Minibinder variants against a Marinomonas Fis family transcriptional regulator

The target is a Fis family transcriptional regulator from Marinomonas.

Target sequence: MRKTDKKLDNQIRETLTELCDELLDLQVQFQWLTHLVDYDRFPQSLKVVCIFESEQAQQAFAQSPHLASLQNNLKARLKALNIALKDVNKHLFLDNEEACERTHQGKWAERLRQH

Starting binder sequence: GEIIIKGEISEEVVRQIRQSKRFKQLVELLRIMSDPEESGPEKISALPLNFVAEDGKRWLLTLYINDDGDVIVEARELPPEQ

The two are predicted to dock like this:
Amino acid sequence: MRKTDKKLDNQIRETLTELCDELLDLQVQFQWLTHLVDYDRFPQSLKVVCIFESEQAQQAFAQSPHLASLQNNLKARLKALNIALKDVNKHLFLDNEEACERTHQGKWAERLRQH
Amino acid sequence: GEIIIKGEISEEVVRQIRQSKRFKQLVELLRIMSDPEESGPEKISALPLNFVAEDGKRWLLTLYINDDGDVIVEARELPPEQ
Repeated sequence: MRKTDKKLDNQIRETLTELCDELLDLQVQFQWLTHLVDYDRFPQSLKVVCIFESEQAQQAFAQSPHLASLQNNLKARLKALNIALKDVNKHLFLDNEEACERTHQGKWAERLRQH
Repeated sequence: GEIIIKGEISEEVVRQIRQSKRFKQLVELLRIMSDPEESGPEKISALPLNFVAEDGKRWLLTLYINDDGDVIVEARELPPEQ
């Protein structure tokens, strides 16, 4: 990884850690998030995946005003890092622990490949 | 690589983190997705997660791999739930 990619990745990690803190404060059964990046295809390759405890929690979040708030927050945070996404909705994904356990035996590396 | 847990955190909570099924799963995810031979071109370099200790205290854990190949866990205590 190039030095400039490492610096950028650290900045993304830091702002996504703050985003994670905010999601945990909502008490919507959010558990963790991660980002996936191929820095040879940046920023179009950037994916942020937010993981909920259950399918029900994920569906409730997706049908709530919290989804739009999350999309706007992510877009604003990335813009503050000079990362302009044309459509933040194509970079943000929701998933849940129950689905990964049921279909991938808890193996998140396999599960995340579908996003 | 080793797992190094940093923060103002007791040895008892460190023990609880190391035994957690979710923590172990996410360490494995991080190791796989940081290796281009196993993950392909898309990589995961870090992940933050929620951890609730046996005493009910909540923690934000941020996991990443450093240049030496060690998993670094930065722990920060969260306010109690309302």

All structures and binding effects here are computed predictions, and experiments might show something different.

1. Changing binder arginine 22 to leucine and leucine 49 to valine leaves predicted affinity about the same. Leu22 gives up a hydrogen bond to target Gln31 and salt bridges to Glu53 and Glu97, which suggests these polar links add little. Val49 still rests against target Trp32. The starting design remains the parent sequence.

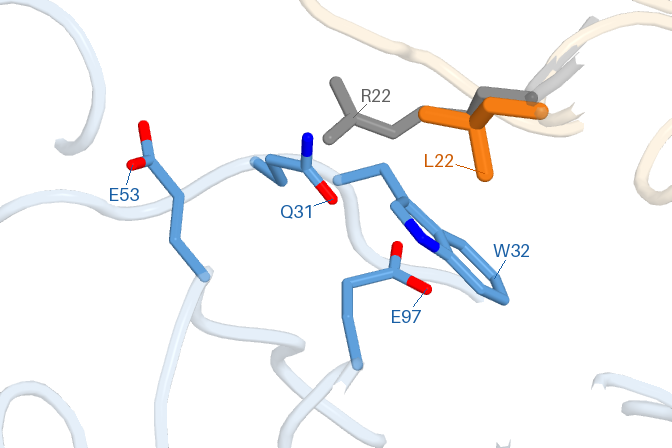
Arginine 22 to leucine, with the old side chain gray, the new one orange, and target Gln31, Trp32, Glu53 and Glu97 blue. Each close-up shows one of several predicted models, with close polar atoms joined by dashes; a bond that most other predictions lack is treated as absent in the text.

2. With alanine 46 to aspartate and arginine 58 to glutamate, predicted affinity falls sharply. In the binder's loop, Asp46 forms a salt bridge with target Arg13 but sits near the like-charged Asp9 and loses the backbone hydrogen bond to Thr34. Binder Pro48 also loses its backbone bond to target Leu33. Charge may suit this site poorly, though the change at peripheral position 58 could contribute.

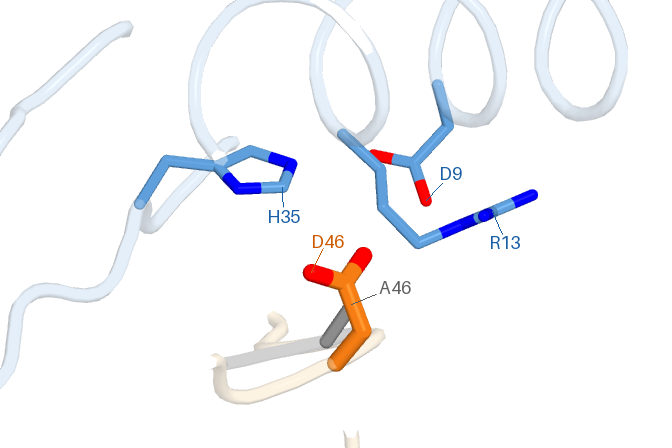
Alanine 46 to aspartate, with target Asp9, Arg13 and His35.

3. The mutant carrying leucine 47 to arginine and leucine 78 to phenylalanine is expected to be a weaker binder. Leu47, on the binder's second strand, lies against target Trp32. Arginine leaves that ring, hydrogen-bonds to target His35 and brings positive charge near Arg13. That exchange may outweigh the contact Phe78 gains with target Leu24.

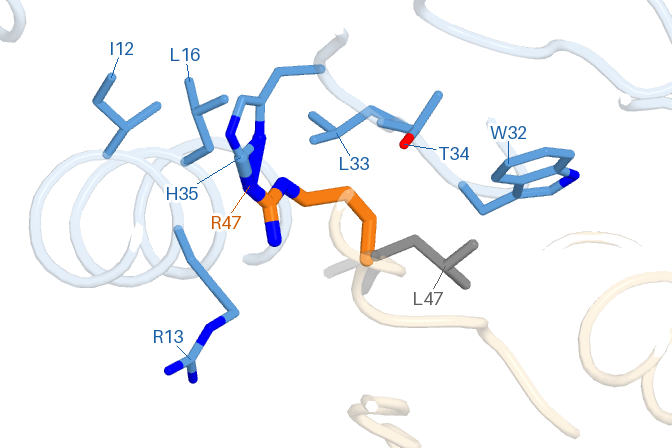
Leucine 47 to arginine, with target Arg13, Trp32, Thr34 and His35.

4. Isoleucine 32 to glutamate, together with arginine 58 to lysine, makes predicted affinity fall. Glu32, on the binder's second helix, stays against target Ala109 and adds a salt bridge to Arg113, while binder Glu38 loses its backbone bond to that arginine. Lys58 makes no lasting contact. The new charge pair may be a poor substitute for hydrophobic packing.

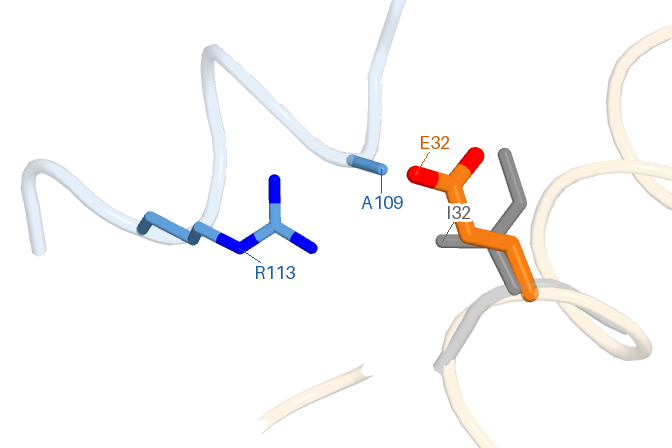
Isoleucine 32 to glutamate, with target Ala109 and Arg113.

5. Changing glutamate 38 to leucine has little effect on predicted affinity. This loop residue hydrogen-bonds to target Arg113 through its backbone, and leucine keeps that bond, which probably explains the tolerance. The change is not carried forward.

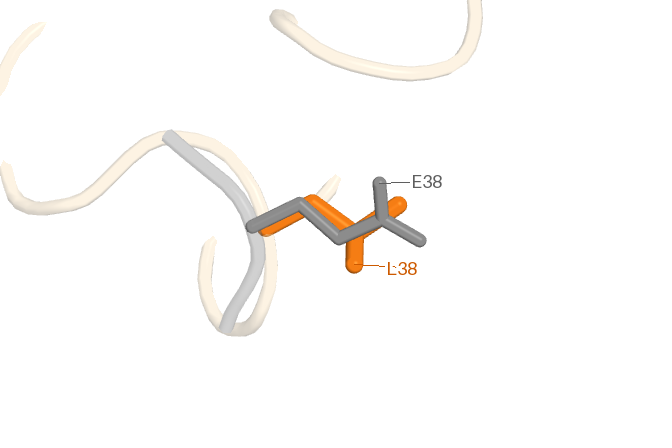
Glutamate 38 to leucine, with no target residue near enough to draw.

6. With asparagine 50 to tyrosine, predicted affinity holds about level. The ring keeps contact with target Leu24, reaches Cys20 and hydrogen-bonds to Asp21, but the strand's backbone bond to target Gln31 disappears, as do backbone bonds from binder Glu38 and Ala46. Gains and losses seem to cancel, and the parent sequence stays.

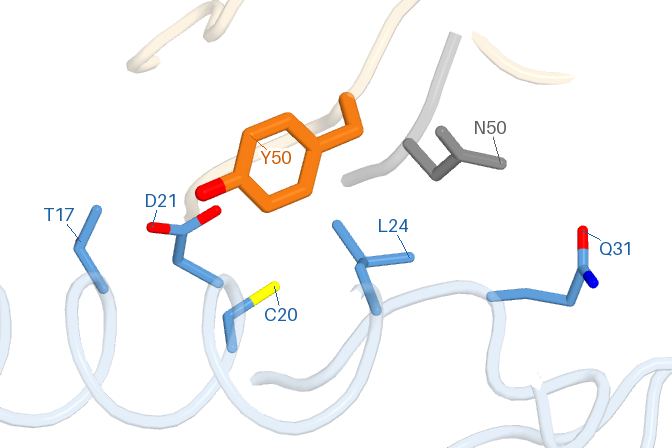
Asparagine 50 to tyrosine, with target Cys20, Asp21, Leu24 and Gln31.

7. Methionine 33 to tyrosine plus arginine 58 to valine is expected to give a weaker binder. Tyr33 adds contact with target Leu36 and a hydrogen bond to the backbone of Ala109, while Val58 has no stable partner. Binder Pro48 loses its backbone bond to target Leu33, but mutant 5 tolerates that same loss, so the contacts offer no clear explanation.

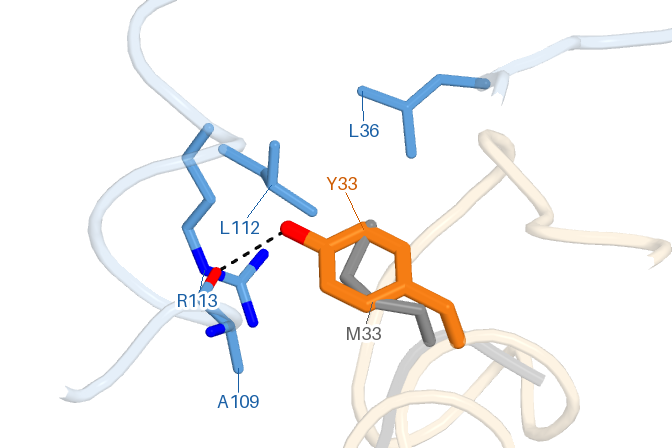
Methionine 33 to tyrosine, with target Leu36, Ala109, Leu112 and Arg113.

8. On changing serine 45 to glutamine and threonine 62 to arginine, predicted affinity falls. Gln45 touches target Met1 and Asp9 but lacks serine's hydrogen bond to Asp9, and position 62 shifts from target Arg13 to Thr17. Backbone bonds to target Leu33 and Thr34 also go, so either longer side chain may be disturbing the fit.

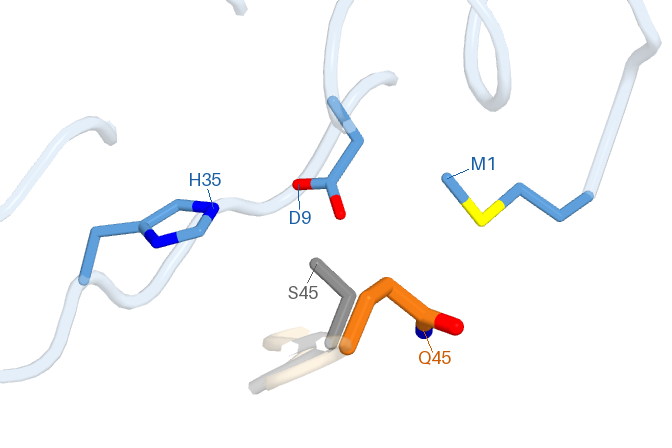
Serine 45 to glutamine, with target Met1, Asp9 and His35.

9. Alanine 46 to arginine, on its own, yields a weaker predicted binder. Arg46 lies against the like-charged target Arg13, and the backbone bonds to target Thr34 and Leu33 are lost. Both bonds also vanish in the aspartate mutant, suggesting that charge of either sign fits badly here.

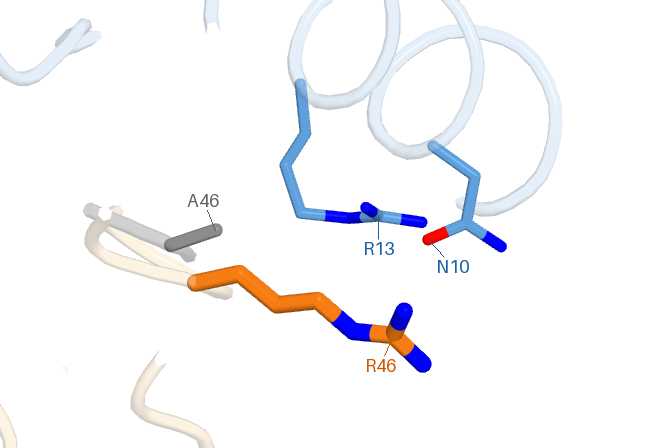
Alanine 46 to arginine, with target Asn10 and Arg13.

10. With alanine 46 to tryptophan and glutamate 81 to leucine, predicted affinity rises sharply. Where alanine packs only against target Arg13, the indole also spreads across Leu16, Thr17, Leu33, Thr34 and His35. Trp46 keeps the backbone bond to target Thr34 and adds hydrogen bonds to Thr34 and His35. Leu81 touches target Gln27 just as glutamate does, so filling the space around position 46 is the likelier cause, though neither change is tested alone. This mutant becomes the parent sequence.

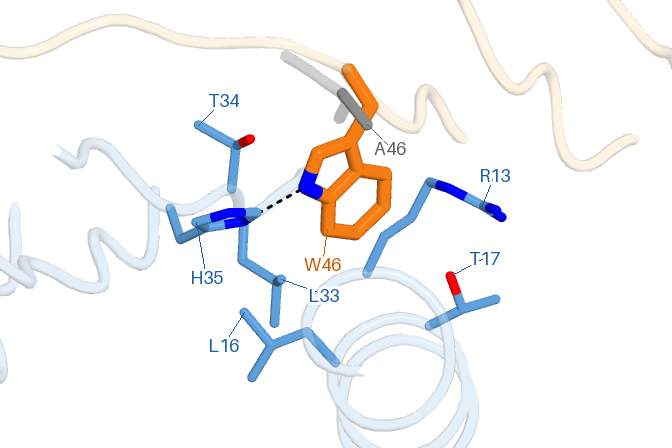
Alanine 46 to tryptophan, with target Arg13, Leu16, Thr17, Leu33, Thr34 and His35.

11. The leucine 47 to phenylalanine mutant is expected to be a weaker binder than the new parent sequence. Phenylalanine meets the same target residues as leucine, Trp32 and Thr34, so its contacts do not explain the drop. A rigid ring may fit less easily here, and binder Glu42 also loses a salt bridge to target Arg41.

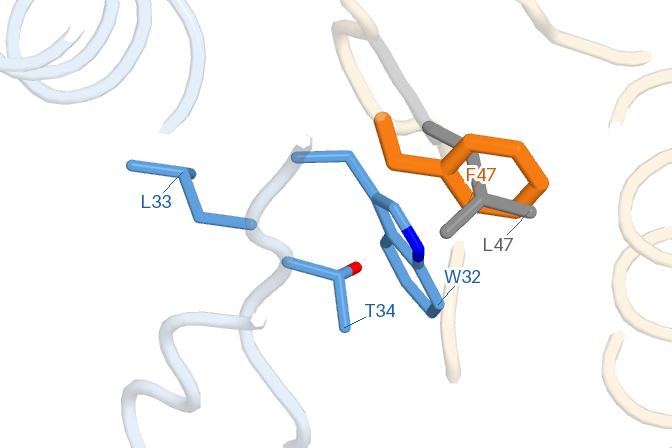
Leucine 47 to phenylalanine, with target Trp32, Leu33 and Thr34.

12. Changing arginine 22 to alanine leaves predicted affinity essentially unchanged. The hydrogen bond to target Gln31 and the salt bridge to Glu97 both disappear. As in mutant 1, they appear dispensable, perhaps because water satisfies these polar groups about as well. The parent sequence keeps Arg22.

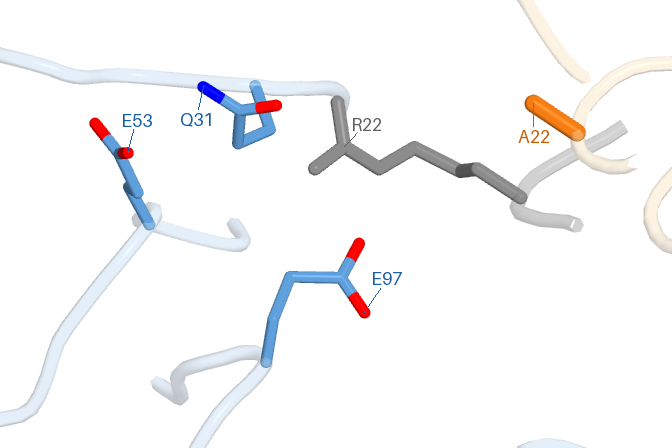
Arginine 22 to alanine, with target Gln31, Glu53 and Glu97.

13. A mutant with leucine 26 to methionine and leucine 29 to valine is expected to bind about as well as the parent sequence. Met26 still meets target Trp32, while the shorter Val29 keeps target Trp108 but loses Trp32, Ala109 and Leu112. This part of the helix seems to accept hydrophobic side chains of different sizes. Neither change is kept.

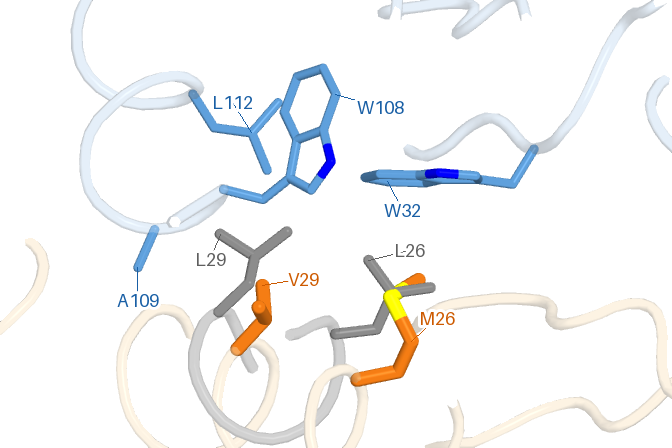
Leucine 26 to methionine and leucine 29 to valine, with target Trp32, Trp108, Ala109 and Leu112.

14. When methionine 33 to arginine is paired with leucine 47 to tyrosine, predicted affinity falls steeply. Arg33 loses contact with target Ala109 and sits near the positive Arg113. Tyr47 leaves target Trp32 and Thr34 and only grazes Leu112. Repulsion and lost packing probably both matter, but their shares cannot be separated.

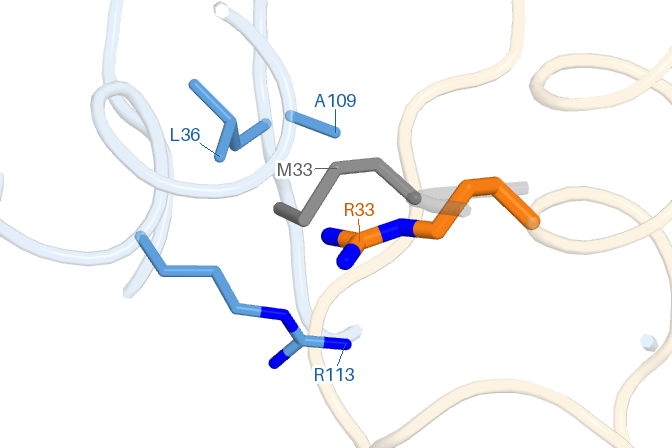
Methionine 33 to arginine, with target Leu36, Ala109 and Arg113.

15. The leucine 47 to isoleucine mutant is expected to be a stronger binder. Ile47 keeps target Trp32 but no longer touches Thr34. Nearby, binder Leu49 regains contact with target Trp32 and binder Ser45 adds a hydrogen bond to target Arg13, though Trp46 loses its bond to target His35. Beta-branched side chains favor strands, so isoleucine may help hold this segment in place. The change joins the parent sequence.

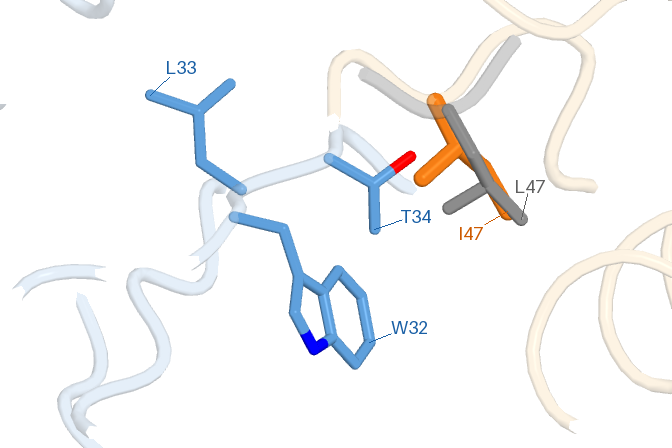
Leucine 47 to isoleucine, with target Trp32, Leu33 and Thr34.

16. With glutamine 25 to lysine, predicted affinity barely moves. Lys25 stays against target Gly106 and adds salt bridges to Glu97 and Glu101. As at binder position 22, pairing with this acidic patch seems to be worth little, and the change is not kept.

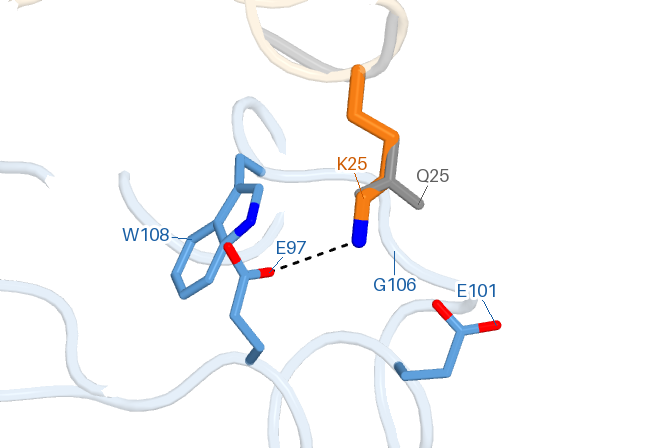
Glutamine 25 to lysine, with target Glu97, Glu101, Gly106 and Trp108.

The best design overall is mutant 15, which carries alanine 46 to tryptophan, leucine 47 to isoleucine and glutamate 81 to leucine. It is expected to be a much stronger binder than the starting design, and its interface is modelled with confidence.

Final binder sequence: GEIIIKGEISEEVVRQIRQSKRFKQLVELLRIMSDPEESGPEKISWIPLNFVAEDGKRWLLTLYINDDGDVIVEARELPPLQ

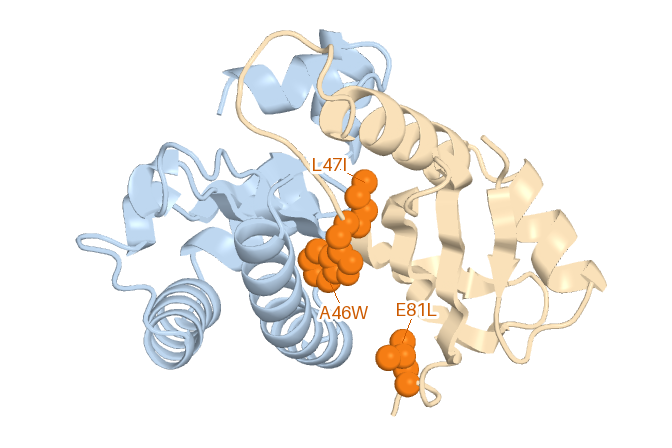
The final complex, with the target pale blue, the binder pale orange and the side chains that differ from the start as orange spheres.

Against this target, the predictions favor a binder whose loop and strand at positions 43 to 50 run along target residues Gln31 to Val37, held partly by backbone hydrogen bonds. Binder position 46 does best with a large, uncharged aromatic side chain reaching between the target's helix at Arg13 to Thr17 and its strand at Leu33 to His35, although tryptophan is only seen together with Leu81. Position 47 favors an aliphatic side chain against target Trp32, with isoleucine ahead of leucine. On the binder's helix, the predictions support keeping positions 26, 29, 32 and 33 hydrophobic, facing target Trp32, Trp108, Ala109 and Leu112, with some freedom of size at 26 and 29.

The predictions disfavor arginine at binder position 46 and phenylalanine at 47. Paired changes argue less firmly against aspartate at 46, arginine or tyrosine at 33 or 47, glutamate at 32, and longer side chains at 45 and 62. Every mutant replacing binder Arg58 is also predicted to be weaker, though each carries a second change. Salt bridges to target Glu53, Glu97 and Glu101 bring little predicted benefit.